# A helical minibinder against ribonuclease P protein component 2

The target was archaeal ribonuclease P protein component 2, a subunit of the enzyme that trims precursor transfer RNAs. The site combined helical surface with neighbouring strands, and presented methionine, leucine and phenylalanine side chains among several lysines.

Target sequence: MMKPILPSLKEKKRYVVFEVKSKNKIKFDSVKSEIFSVTNKMLGEFETSKAGLMFLDDWSGQRGILRVNHTYMDKLKASLLFVKDINKYDVIIQSRGVSGILKKARNKFLYN

The binder had 63 residues, arranged as two helices joined by a loop.

Starting sequence: QDRDEREELLERLKERLDELKRAPGLPRKELRAAIKFFRALAAAFLRRRARARRRRDDDDDDD

Backbone model:
């Protein structure tokens, strides 16, 4: 017998590993601030709150990890491309990969 | 939120899309996803503007 879909399963989390490409090293705090700013402008504060965006402490090789509600994952990935610059340095922010399991996201996309 | 502020946002996003089209090494599928997302935002803005006009005025005519 298949299990019924429980309400808690509707809020599955995904770990999106993103990379900040720029001619300069960009500080993590600035990256976090700008990503929140752009997502708030594009989705609105209410929808951004529902996305459950949470930056993990990982920051290596200009890559970080965002946790997001799975229903907002595609919107997040697209919105990252609309970050134009950070502290006047031109950037492109791309998703490198996604996993529902944090350890896998770290091993596959952050440190590899 | 002010109508001018949203129109200004859409203009900036369109400008960014044009920059992304010129970016070397950006995969075409990511560019298509960004365009699709932009179009969805623009459509949502237009629907919200039309809805606000209808609810505030009895006159359904656009200017």

All structures and binding outcomes described here were computed predictions, and none was measured. A script chose the mutations, and each mutant was compared with its parent, the best design up to that point.

## The loop and the second helix

The first mutant carried valine in place of Leu26, a binder loop residue that lay against target Gln94. The outcome was a gain in predicted binding, and the mutant became the parent. Valine only grazed Gln94, but the backbone of binder Gly25 now formed a hydrogen bond to it. The shorter side chain may have let the loop backbone approach the target.

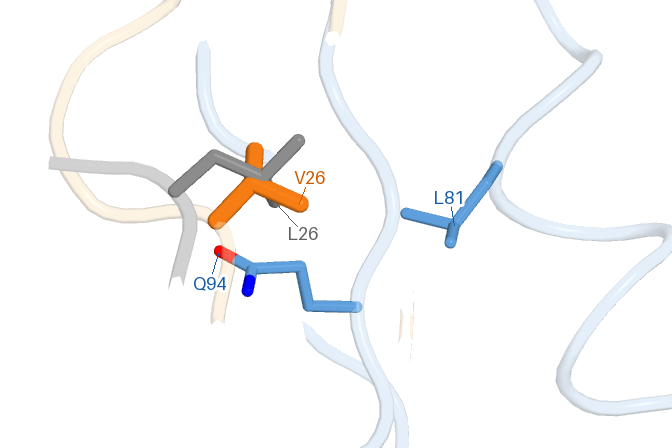
Valine in place of Leu26, with the old side chain gray, the new one orange, and target Leu81 and Gln94 blue. Here and below, any dashes link polar atoms that lie close in one sampled model; the text counts only contacts that most of the models share.

Next came glutamate in place of Ile35, a second-helix residue with no lasting target contact. This mutant was predicted to outperform its parent and was kept. Glu35 made no steady contact either, although binder Val26 now met target Ile92, and binder Glu30 formed a hydrogen bond to target Gln94, as it had in the starting design. Glutamate may have suited an outward-facing helical position better than isoleucine, but any benefit appeared indirect.

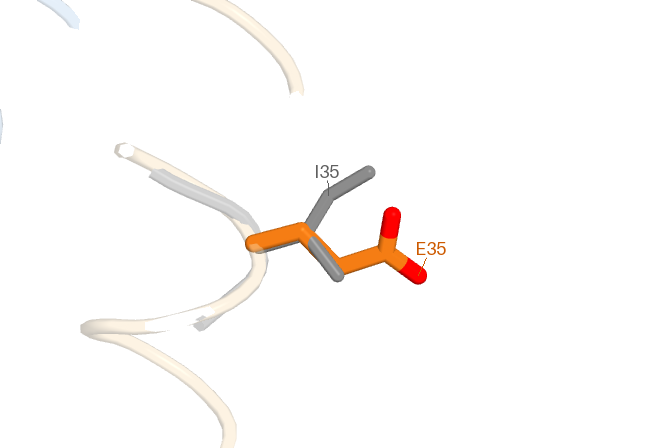
Glutamate in place of Ile35, with no target residue near enough to be drawn.

Leucine in place of Ala33 enlarged a binder side chain that had only brushed target Ala78. The prediction was of a probably neutral change, and the parent stood. Leucine rested against target Asp74, while binder Phe37 lost its contact with target Ser79, so one contact may simply have been traded for another.

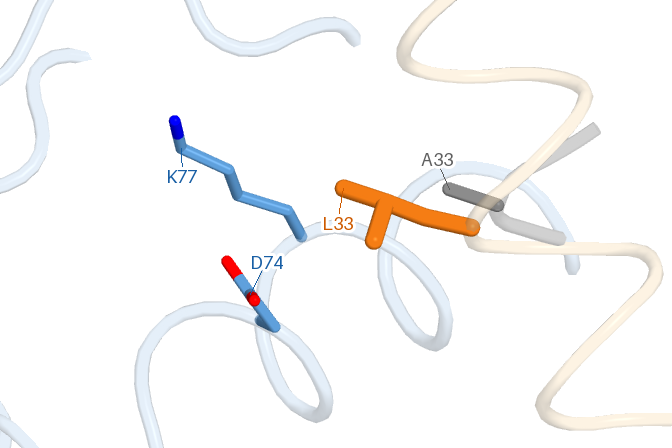
Leucine in place of Ala33, beside target Asp74 and Lys77.

Leucine was then tried in place of binder Phe37, whose ring lay among target Met42, Leu43, Lys75, Ala78 and Ser79. In terms of computed binding this was neither a gain nor a loss, and phenylalanine stayed. Leucine still reached Met42, Ala78 and Ser79, which suggested that a fairly large aliphatic group could stand in for the aromatic ring.

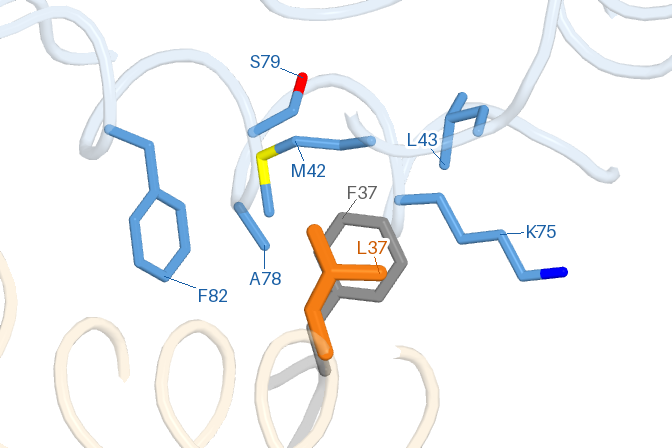
Leucine in place of Phe37, among target Met42, Leu43, Lys75, Ala78, Ser79 and Phe82.

A double mutant had tyrosine in place of Glu30 and glycine in place of Asp57. Glu30 had been hydrogen-bonded to target Gln94, whereas Asp57 had no regular partner on the target. When the pair was introduced, predicted binding was greatly weakened, and both were dropped. The binder could no longer be placed reliably on the target. Either the bulky ring or the helix-loosening glycine might have been responsible.

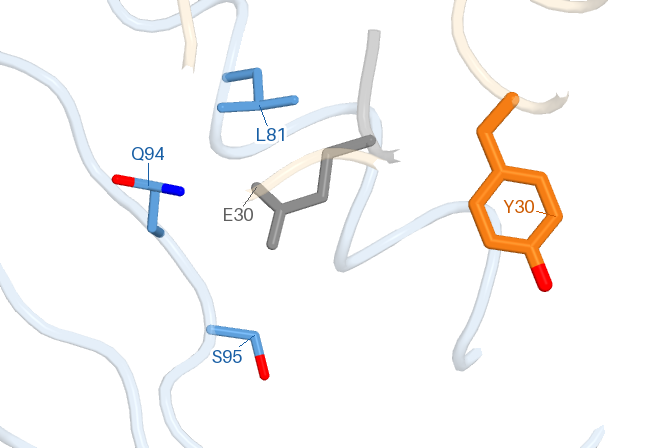
Tyrosine in place of Glu30 near target Leu81, Gln94 and Ser95, with the double mutant laid onto the parent's pose.

Tyrosine in place of Glu30 was also tested alone, again replacing the partner of target Gln94. The outcome was a large loss of predicted binding, and the parent was retained. Once more no dependable bound arrangement emerged, so the glycine was not needed for the loss. In this parent, a rigid, neutral ring probably fitted poorly where a flexible acid had been.

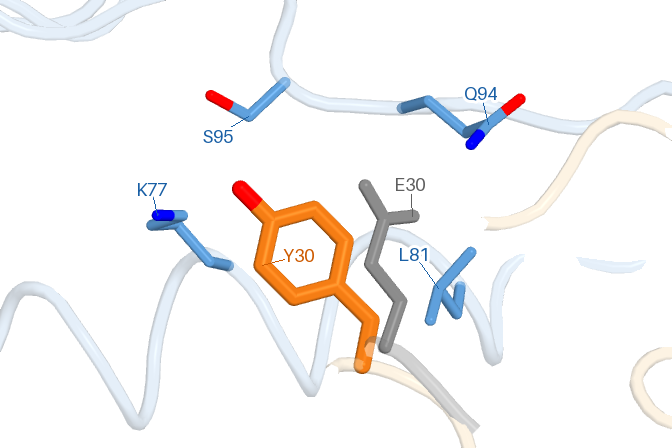
Tyrosine in place of Glu30, laid onto the parent's pose beside target Lys77, Leu81, Gln94 and Ser95.

## Beside the target's lysines

On the binder's first helix, tyrosine was put in place of Glu19, which formed a salt bridge with target Lys84. The mutant was predicted to match its parent and was not adopted. Tyr19 found no steady contact, while binder Glu30 gained packing against target Gln94. The salt bridge apparently contributed little, as is common for ion pairs that compete with water.

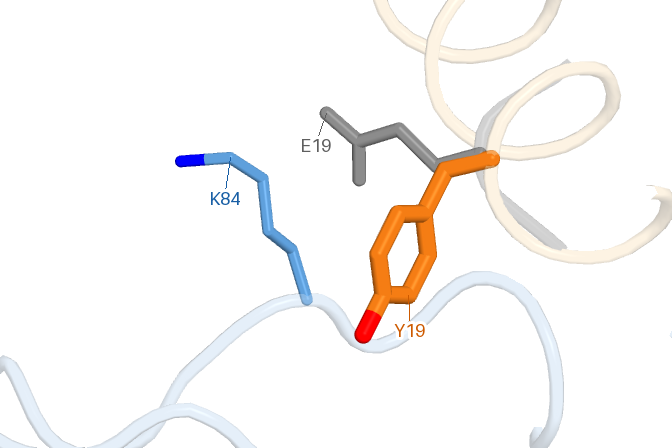
Tyrosine in place of Glu19, beside target Lys84.

The next mutant combined lysine in place of Arg22 with glutamate in place of Ala40. Neither original residue touched the target consistently. The modelling indicated a probably better binder, and both mutations were carried forward. Lys22 remained out of contact, Glu40 just reached target Lys75, and binder Phe37 lost touch with target Ser79. Attraction between the new acid and Lys75 was a plausible contribution, but neither mutation was tested alone.

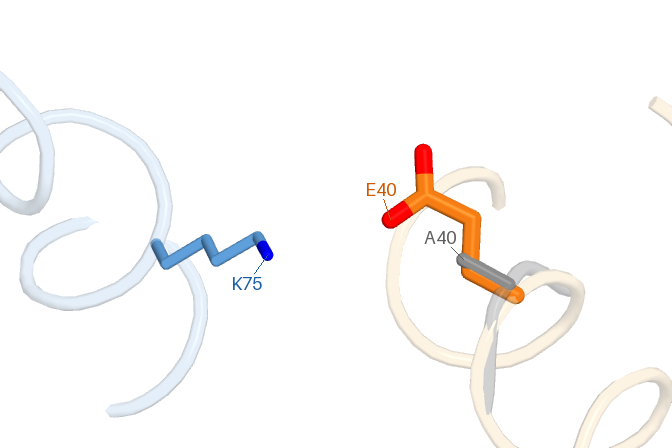
Glutamate in place of Ala40, beside target Lys75.

## The hydrophobic patch and its periphery

Aspartate in place of Ala34 altered a binder residue whose methyl group sat against target Phe82. In terms of predicted binding this was a long step backward, and alanine stayed. No trustworthy complex was obtained, so the new contacts were unknown. A carboxylate pressed against a nonpolar surface would have had to shed water without gaining a partner, which was the likely cost.

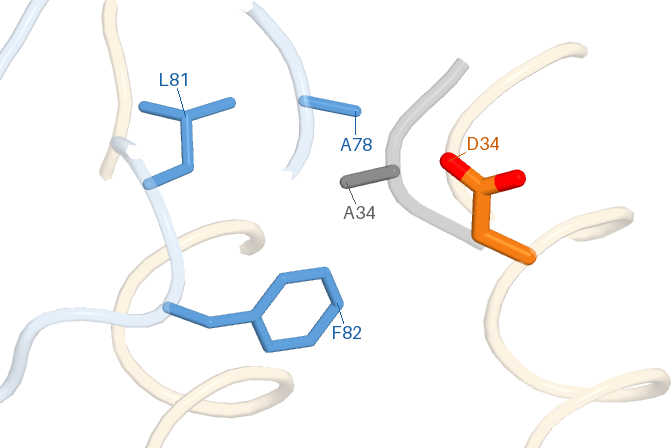
Aspartate in place of Ala34, laid onto the parent's pose near target Ala78, Leu81 and Phe82.

In the binder's loop, phenylalanine was put in place of Ala23, which made glancing contact with target Ile92. When it was introduced, computed binding was essentially unchanged, and the parent stood. The ring settled against Ile92, but binder Val26 lost its own contact with that residue. The two side chains seemed to be alternative ways of covering the same surface.

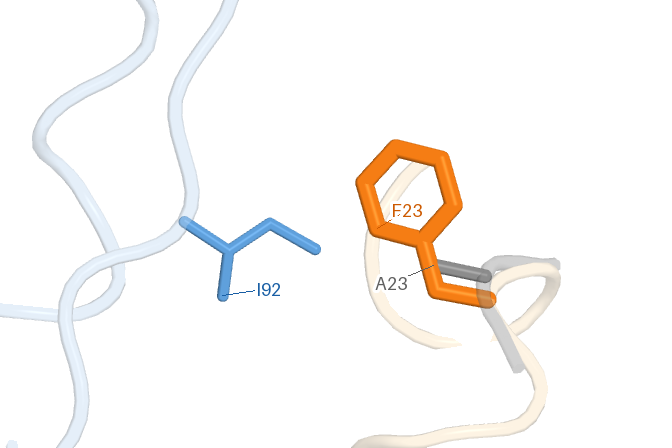
Phenylalanine in place of Ala23, beside target Ile92.

Leucine in place of Arg3 changed a position near the binder's amino terminus that had no persistent target contact. The outcome was a gain in predicted binding, and this mutant became the parent. Leu3 also stayed clear of the target, and the contact between binder Val26 and target Ile92 was lost. The contacts did not explain the gain.

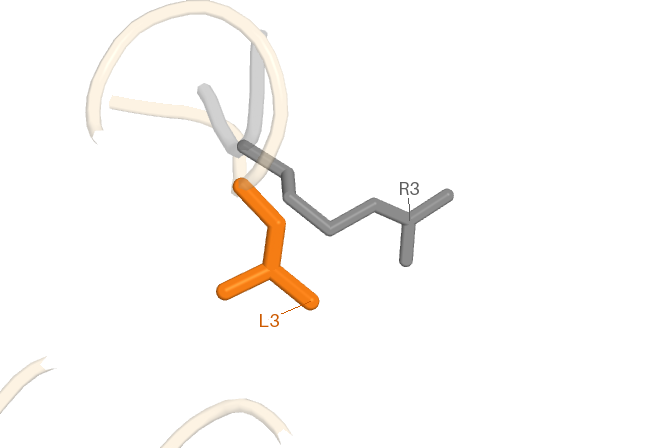
Leucine in place of Arg3, with no target residue close enough to be shown.

## The two helical faces and the loop between them

Two earlier mutations were then combined in the current parent: tyrosine in place of Glu30 and leucine in place of Phe37. Glu30 had bonded to target Gln94, and Phe37 had touched target Met42, Leu43, Lys75 and Ala78. The mutant was predicted to underperform the parent and was set aside.

This time Tyr30 had a defined position, against target Lys77 and Gln94, and Leu37 met target Met42, Ala78 and Ser79. Binder Arg6 gained a hydrogen bond to the Met42 backbone, binder Pro27 leaned on Gln94, and binder Arg12 no longer lay near the like charge of target Lys41. These adjustments apparently did not repay the loss of the acid and the smaller side chain at position 37. The setback was milder than in the other Tyr30 mutants, but the parent had also changed, so Leu37 could not be credited.

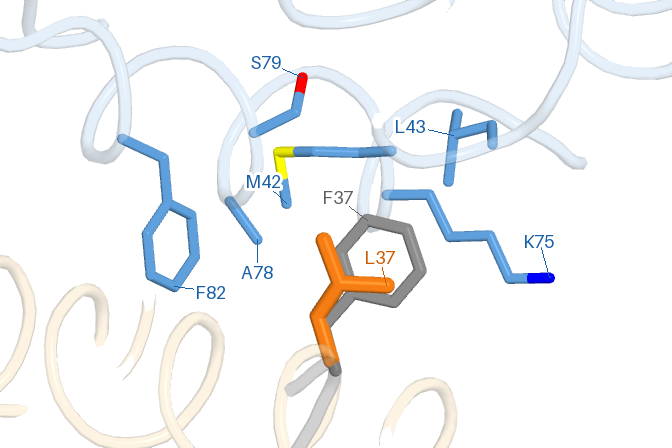
Leucine in place of Phe37 in the double mutant, among target Met42, Leu43, Lys75, Ala78, Ser79 and Phe82.

Another pair put asparagine in place of Glu19, the salt-bridge partner of target Lys84, and alanine in place of Phe37, which covered target Met42, Leu43, Lys75 and Ala78. The prediction was of a much poorer binder, and neither mutation was kept. Asn19 had no stable contact, and Ala37 scarcely reached Met42 and Ala78. Binder Leu13 also parted from Met42, and the hydrogen bond to target Gln94 passed from binder Glu30 to the Gly25 backbone. Since the salt bridge had earlier been removed without penalty, the emptied space at position 37 was the likelier cause, although it was not isolated.

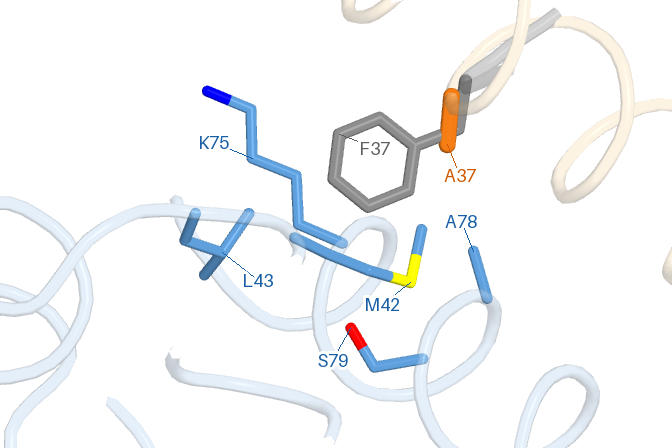
Alanine in place of Phe37, among target Met42, Leu43, Lys75, Ala78 and Ser79.

Glutamate in place of Arg16 reversed a charge on the binder's first helix. The arginine had formed hydrogen bonds to the backbone of target Leu81, Val83 and Val91, and lay against Phe82 and Lys84. In terms of expected binding the mutation was a large step backward, and it was discarded. The mutant had no well-defined position on the target. Arginine can donate hydrogen bonds to several backbone carbonyls at once, whereas a carboxylate cannot, and that loss probably outweighed any attraction to Lys84.

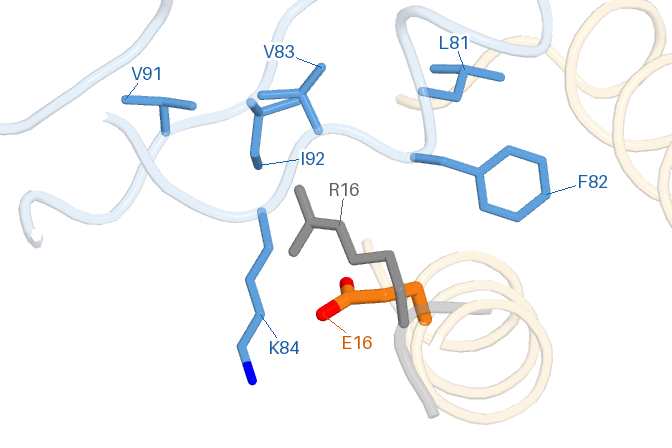
Glutamate in place of Arg16, laid onto the parent's pose by target Leu81, Phe82, Val83, Lys84, Val91 and Ile92.

Aspartate in place of Pro27 was paired with leucine in place of Ala33. The original binder residues had lightly touched target Gln94 and Ala78, respectively. When the two were introduced, predicted binding improved, and both were carried forward.

Leu33 lay against target Asp74 and Lys77. Binder Asp27 and Gly25 made backbone hydrogen bonds to Gln94, while Glu30 gave up its bond to that residue. Binder Val26 regained target Ile92, and binder Arg16 came near the like charge of target Lys84. Proline restricts the backbone and lacks an amide hydrogen, so replacing it may have helped the loop engage Gln94. Leu33 alone had been neutral in an earlier parent, but Asp27 was never tried alone, so the gain belonged to the pair.

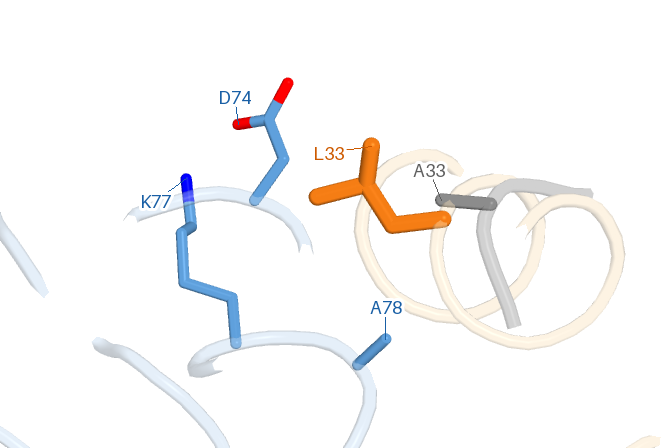
Leucine in place of Ala33, beside target Asp74, Lys77 and Ala78.

Histidine in place of Arg16 was combined with aspartate in place of Leu17. Both original residues had rested on target Phe82, and Arg16 had also bonded to the backbone of Leu81, Val83 and Val91 while lying against Lys84. The outcome was a large loss of predicted binding, and the parent remained. No reliable binding geometry was found. Histidine was probably too short to reproduce the arginine's bonds, and aspartate brought charge to a nonpolar contact, but their effects could not be separated.

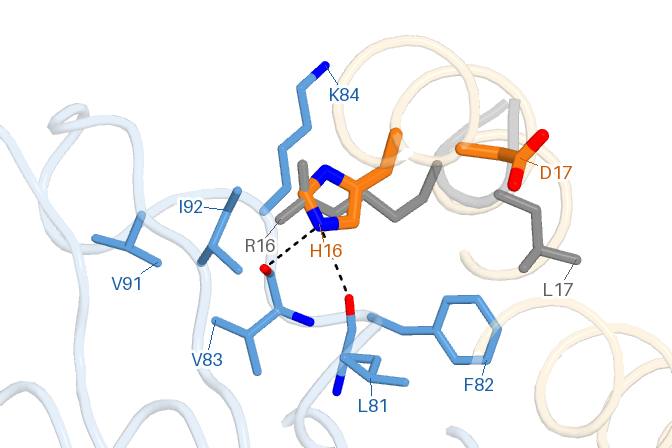
Histidine in place of Arg16 and aspartate in place of Leu17, laid onto the parent's pose by target Leu81, Phe82, Val83, Lys84, Val91 and Ile92.

## The interface as a whole

The best design was the mutant that added Asp27 and Leu33 to the previously retained Leu3, Lys22, Val26, Glu35 and Glu40. It was predicted to bind far better than the starting design, and its interface was modelled with confidence.

Final sequence: QDLDEREELLERLKERLDELKKAPGVDRKELRLAEKFFRELAAAFLRRRARARRRRDDDDDDD

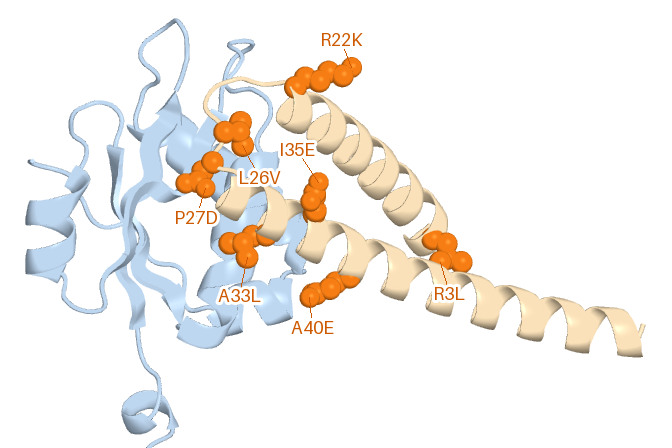
The final complex, with the target pale blue, the binder pale orange, and side chains that differ from the start as orange spheres.

The predictions favored a binder that kept a nonpolar face over target Met42, Ala78, Leu81 and Phe82. Binder Leu13, Leu17, Leu20, Ala34, Phe37 and Leu41 supplied it. Position 37 appeared to need hydrophobic bulk, whether phenylalanine or leucine, while the small, uncharged alanine suited position 34. Beside this face, arginine was favored at position 16, where it bonded to the target's backbone.

At the margins, the favored design addressed target Gln94 through loop backbone hydrogen bonds and covered Ile92 with Val26. Binder Glu19, Glu30 and Glu40 formed salt bridges with target Lys84, Lys77 and Lys75, respectively, although the first seemed dispensable. Positions 3 and 35 showed that residues outside the interface could also improve predicted binding. The predictions argued against replacing Arg16, putting tyrosine at position 30, or setting an acid against target Phe82, and, on the evidence of a double mutant, against shrinking position 37 to alanine.